The target is bacterial S-adenosylmethionine decarboxylase proenzyme: MNKPLGRHILCEAYGCNPEVLTSRALVEAVMVDAALQAGAEIREVAFHQFSPQGVSGVVVISESHLAIHTWPEYGYAAIDVFTCGDRVDPWDACQRLLTEFGATHSTTTEIERGKFEHQPQPREQEVANPA

The starting binder is a 122-residue nanobody: QVQLQESGGGLVQPGGSLRLSCAASGFTSGTFLMSWVRQAPGEGREWVSSIFLGSGFKYYDDSVKGRFTIARDNVKNTLYLLMDSLKSDDTAVYYCTTLINDEEEGRARLVWGQGTQVTVSS

Co-folded model of the target and the binder:
């Protein structure tokens, strides 16, 4: 009965070039470009480059987020696309990421998030009201 | 086969300008991203700017935003990097590179040019 709160696509990207996956600048650029092309509105971006290699990062959008962690040593990236509205199709965003990373093959899984058997009850004690 | 050849480097004073060119040939349907990468002596590679061929989206590293412009001429198959307000920290060999999907190898790979030297000297 209840519509899930969100859709979560887990993307396994294989066959990516290791030098691309180790580049924080390129990984960030690919993630941002794919989000924009999928119609997302970007709120915040945070990316970190690990030593000796690998990048982890997130693009926060109005409808939730995209996330990634790369393993350049395997030519592999683990990608998450989580949306909570209808404006951005998470499958479209995933396909754009796969194309822009140059993945030669991939597997994807969709998980519904926030499924309830019954309508959850809001808590009675409310958080302080922002203005 | 994709082949890349850079040109346009040289010696310039701080505050000066240069335009780098990258002649590209042998493109296939698997080519979607072209980039400028630089490497100073004793340093690692630094991605400077990229252009995505499908979307036209342009990426710039923070160190060059507002000073460098990436552009592509689809008719001439040429990638450009217009560099303004050059600083000594911009001294490096500049490489053109592209990411292709190599279906025979089963993975993406980068193709590199030979590089062109940019020297900014006061």

Numbering is sequential along each chain and follows no antibody scheme. All structures and effects on binding are computed predictions, presumably reasonable but not measured.

The site is largely helical. Binder Phe52, Phe57 and Tyr59 in CDR2, together with framework Trp47, cover a nonpolar surface formed by target Ala25, Leu26, Ala29, Val30, Val32 and Leu36, while CDR3 meets target Glu19 and Val20. Polar contacts include a hydrogen bond from binder Ser55 to target Asp33 and a salt bridge from binder Asp61 to target Arg24. Each round makes one change to the baseline, the best design so far.

## Round 1: F52R

Introduced into this binder, F52R is a predicted setback for binding. Binder Phe52 lies against target Ala29, Val30 and Asp33, whereas the arginine variant cannot be placed reliably. Although arginine could in principle pair with Asp33, it is probably a poor substitute for a ring covering two nonpolar side chains. Phe52 stays.

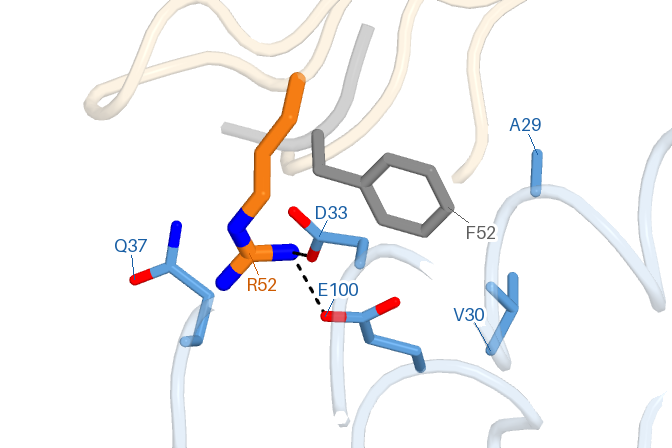
F52R beside target Ala29, Val30 and Asp33, with the old side chain gray, the new one orange and target residues blue. Each close-up shows one of several predicted models, with close polar atoms joined by dashes; only those that persist from model to model count as bonds in the text.

## Round 2: Y59E

Taken alone, the Y59E variant is expected to bind less tightly than the baseline. Binder Tyr59 covers target Ala25 and Ala29, and with glutamate the binding geometry becomes uncertain. The alanines offer nothing to offset a charge, which may compound the loss of the ring. The change is dropped.

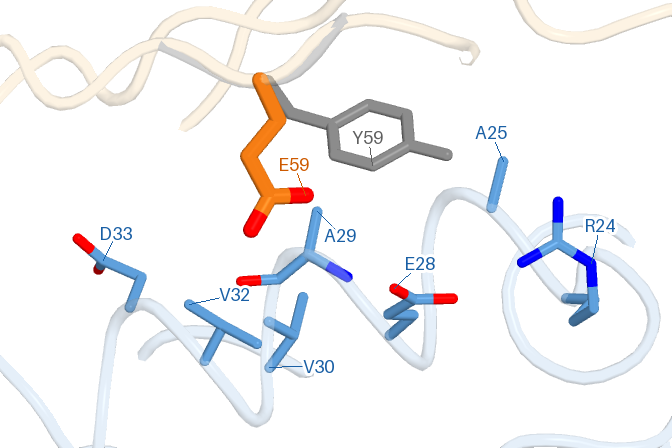
Y59E overlaid on the earlier design's pose, near target Ala25, Glu28 and Ala29.

## Round 3: A108Q

The prediction for A108Q is a much better binder. In CDR3, Ala108 only grazes target Asn17 and Gly102. Glutamine rests against both and against target Phe101, makes a backbone hydrogen bond with Asn17, and hydrogen-bonds to the backbone of target Glu100. Its length and amide group appear to suit the polar groups at this helix end. A108Q enters the baseline.

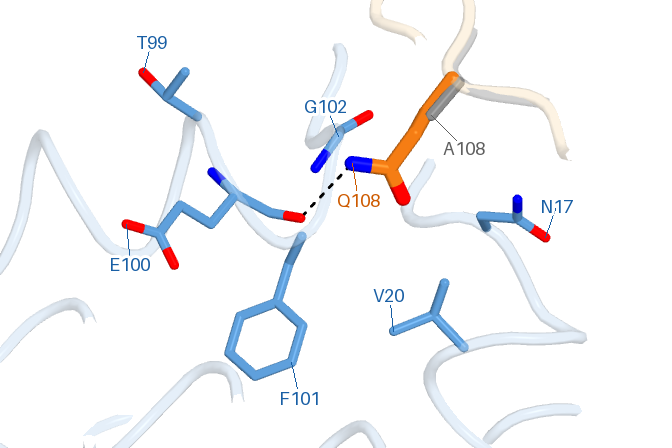
A108Q near target Asn17, Glu100, Phe101 and Gly102, with the old binder overlaid on the new pose.

## Round 4: L99Y

In this binder, L99Y is a large setback for predicted binding. Leu99 in CDR3 makes a nonpolar contact with target Val20, and the tyrosine variant has no dependable pose. The longer, rigid side chain may not fit the space that leucine fills. Leu99 is retained.

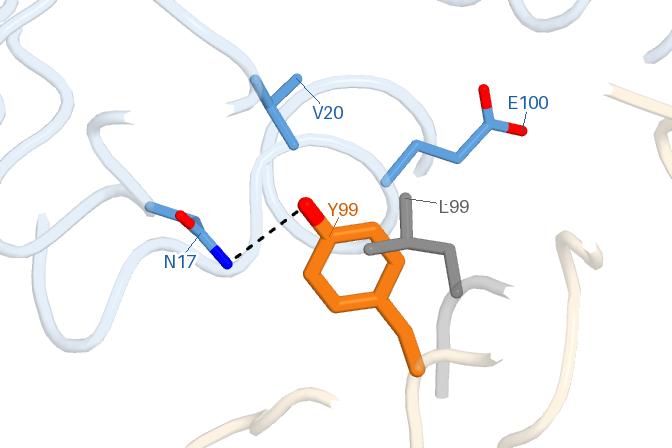
L99Y with target Asn17, Val20 and Glu100.

## Round 5: L33D

On its own, L33D is expected to make binding much weaker than in the baseline. Leu33 in CDR1 has only marginal contact with target Leu26, yet aspartate leaves the complex poorly defined. That contact hardly explains so large an effect, though a charge near target Leu26 and Glu100, or disturbed packing within the binder, could contribute. The baseline stands.

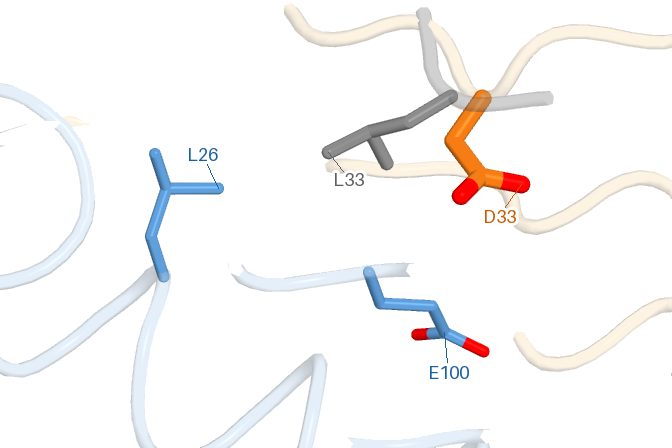
L33D with target Leu26 and Glu100.

## Round 6: R109V

R109V is modelled as a worse binder. Arginine and valine at this CDR3 position both just brush target Asn17, so the contacts do not explain the difference. The binder keeps Arg109.

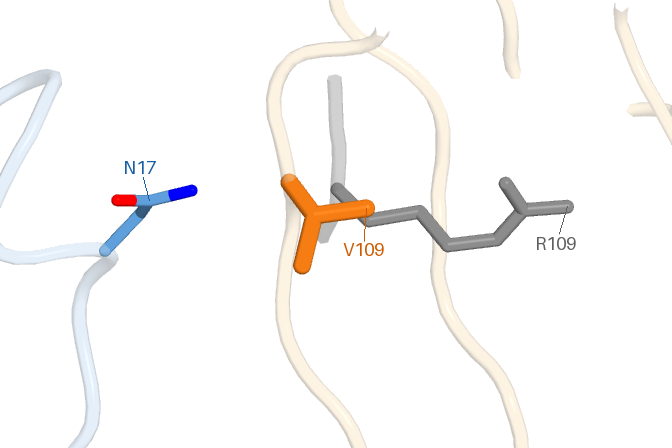
R109V beside target Asn17.

## Round 7: L110H

Introduced into the baseline, L110H is a major predicted setback. Leu110 in CDR3 sits against target Glu19, while the histidine variant finds no convincing placement. A polar ring may serve less well than a hydrophobic side chain here, despite the neighbouring acid. The change is not kept.

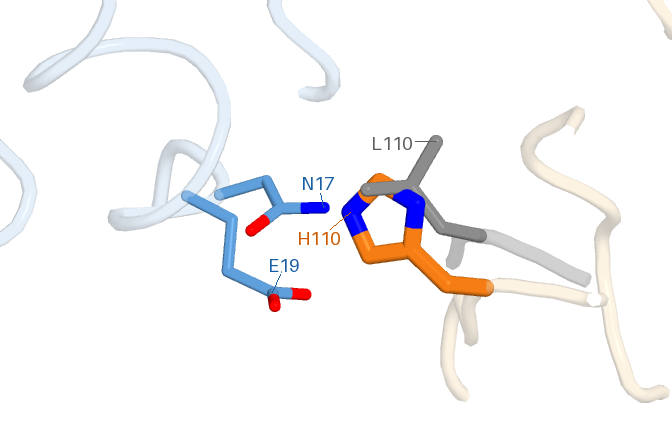
L110H overlaid on the earlier design's pose, with target Asn17 and Glu19.

## Round 8: S50F

Taken alone, the S50F variant is predicted to bind less tightly than the baseline. Ser50 in CDR2 scarcely reaches target Leu26, whereas phenylalanine contacts target Ala25, Leu26 and Ala29. The added contact does not account for the loss, although the ring might crowd the binder aromatics already covering this patch. Ser50 stays.

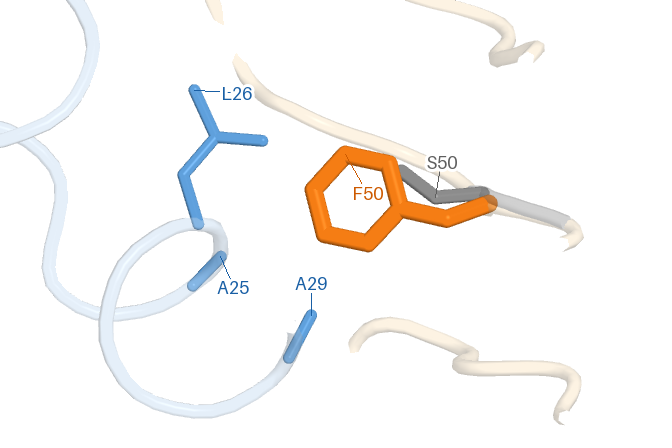
S50F with target Ala25, Leu26 and Ala29.

## Round 9: F57M

The prediction for F57M is a much worse binder. Binder Phe57 rests on target Val32 and Leu36, and with methionine the arrangement of the complex is uncertain. Since methionine is also nonpolar, the breadth and rigidity of the ring probably matter. The change is discarded.

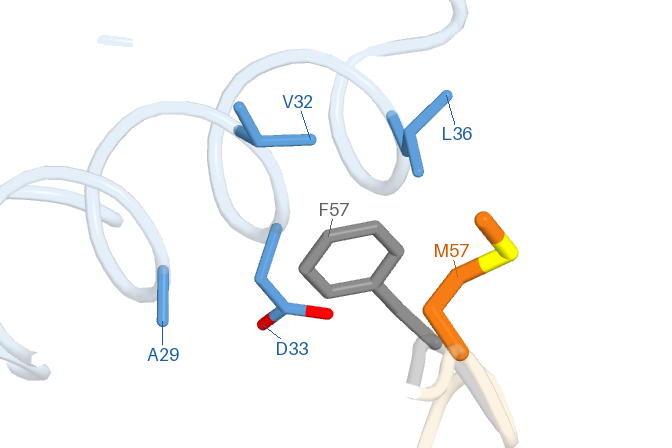
F57M overlaid on the earlier design's pose, near target Val32, Asp33 and Leu36.

## Round 10: F57R

In this binder, F57R is a large setback for computed binding. The ring's contacts with target Val32 and Leu36 again give way to an unreliable pose. Both replacements are flexible and nonaromatic, which supports a preference for a ring, and the nearby target Asp33 does not appear to rescue a positive charge. Phe57 remains.

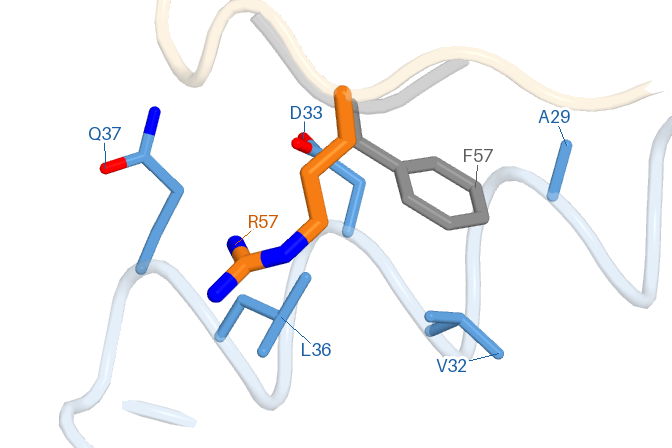
F57R overlaid on the earlier design's pose, near target Val32, Asp33, Leu36 and Gln37.

## Round 11: Y59W

By itself, Y59W is expected to tighten binding relative to the baseline. In that baseline, binder Tyr59 hydrogen-bonds to target Arg24 and contacts Ala25, Glu28 and Ala29. Tryptophan keeps only the alanine contacts, while binder Phe57 gains contact with target Asp33. A broader ring over the small alanines may outweigh the lost hydrogen bond. Y59W is carried forward.

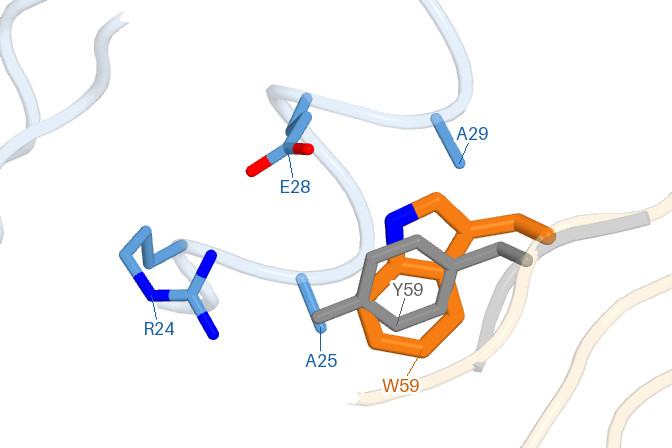
Y59W with target Arg24, Ala25, Glu28 and Ala29.

## Round 12: W59V

W59V is modelled as a far weaker binder. Binder Trp59 spans target Ala25 and Ala29, but the valine variant cannot be positioned with confidence. Valine is probably too short to cover them, and the glutamate result likewise suggests a need for a large aromatic face. Trp59 is retained.

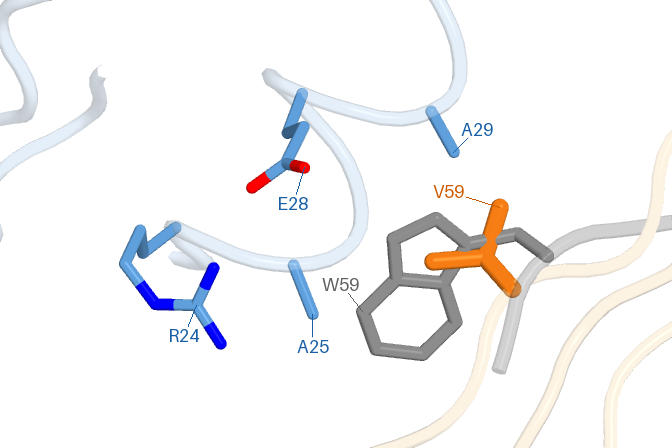
W59V with target Arg24, Ala25, Glu28 and Ala29.

## Round 13: S55Q

Introduced into this binder, S55Q is a severe setback for predicted binding. Ser55 in CDR2 hydrogen-bonds to target Asp33 and touches Gln37, and no trustworthy pose emerges with glutamine. Glutamine can also donate hydrogen bonds, so its extra length is the likelier problem. Ser55 stays.

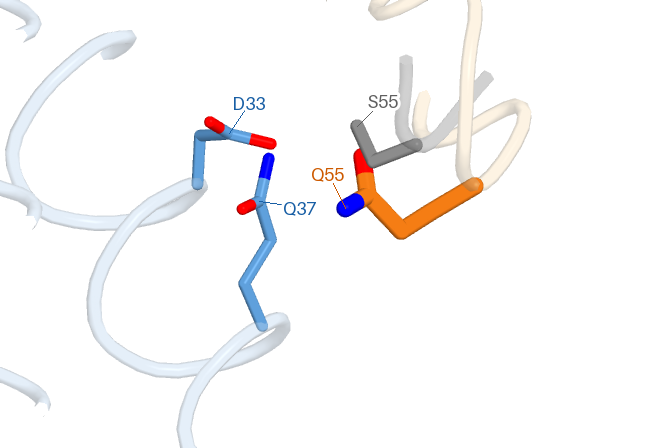
S55Q beside target Asp33 and Gln37.

## Round 14: L99V

Taken alone, the L99V variant is expected to bind far less tightly than the baseline. Binder Leu99 lies against target Val20, which the shorter valine hardly reaches. Together with the tyrosine result, this suggests a narrow tolerance for size and shape. The baseline is unchanged.

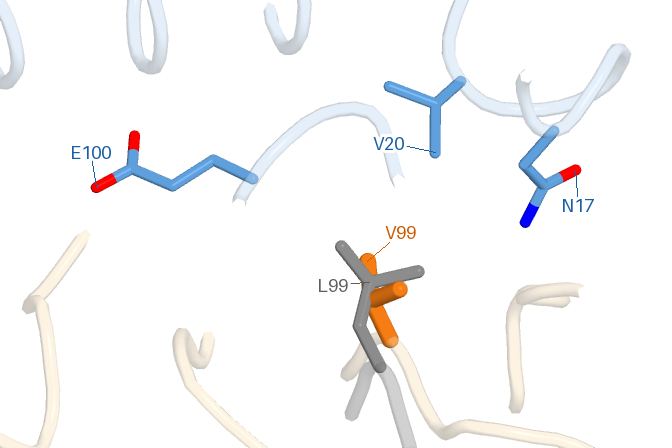
L99V with target Asn17, Val20 and Glu100.

## Round 15: F52H

The prediction for F52H is a much poorer binder. Binder Phe52 covers target Ala29, Val30 and Asp33, whereas histidine leaves the docking uncertain. Histidine keeps a ring but, like arginine, is more polar, so this patch seems to require hydrophobic cover. Phe52 is kept.

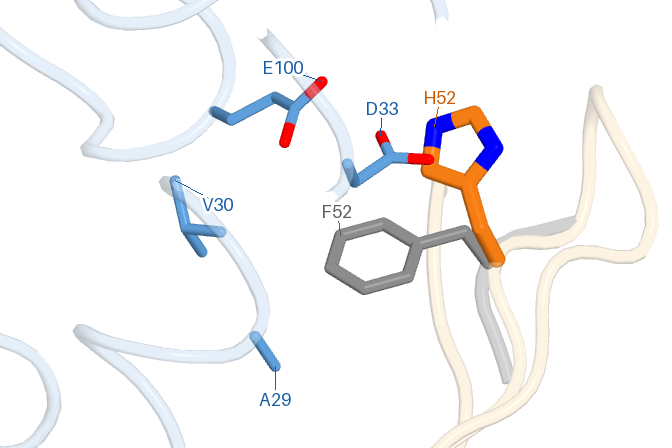
F52H overlaid on the earlier design's pose, with target Ala29, Val30, Asp33 and Glu100.

## Round 16: L110F

Introduced into the baseline, L110F is a predicted improvement for binding. Binder Leu110 contacts target Glu19, and phenylalanine extends that contact to target Val20 and Leu26. Binder Gln108 also picks up a hydrogen bond and packing with target Asn17 relative to the baseline. The larger nonpolar ring seems to suit these hydrophobic neighbours in a way that polar histidine does not. L110F is carried forward.

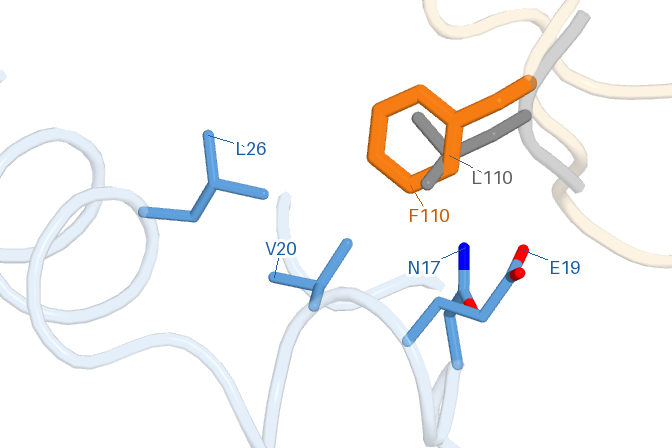
L110F with target Asn17, Glu19, Val20 and Leu26.

## The resulting design

The best design combines A108Q, Y59W and L110F. It is predicted to bind far better than the starting nanobody, and its interface is modelled with confidence.

Its sequence is: QVQLQESGGGLVQPGGSLRLSCAASGFTSGTFLMSWVRQAPGEGREWVSSIFLGSGFKWYDDSVKGRFTIARDNVKNTLYLLMDSLKSDDTAVYYCTTLINDEEEGRQRFVWGQGTQVTVSS

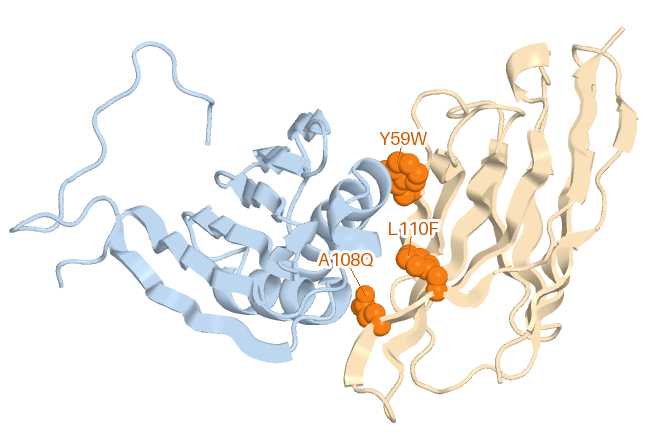
The whole final complex, with the target pale blue, the binder pale orange and the side chains changed by A108Q, Y59W and L110F as orange spheres.

## What the target asks of a binder

The predictions favor hydrophobic aromatic cover along the target helix, with binder Trp59 over Ala25 and Ala29, Phe52 over Ala29 and Val30, and Phe57 over Val32 and Leu36. In CDR3, they favor leucine at 99 against target Val20 and phenylalanine at 110 across target Glu19, Val20 and Leu26.

Polar contacts appear to depend on reach, with a short serine preferred at binder position 55 for target Asp33 and a longer glutamine at 108 for target Asn17 and the Glu100 backbone. Binder Phe32, Trp47 and Asp61 also contact the target, but their alternatives are untested.

The predictions argue against replacing the CDR2 aromatics with charged, polar, flexible or small side chains, resizing Leu99, lengthening Ser55 or putting histidine at 110. Positions with little target contact also call for care, since aspartate at 33, phenylalanine at 50 and valine at 109 each weaken predicted binding.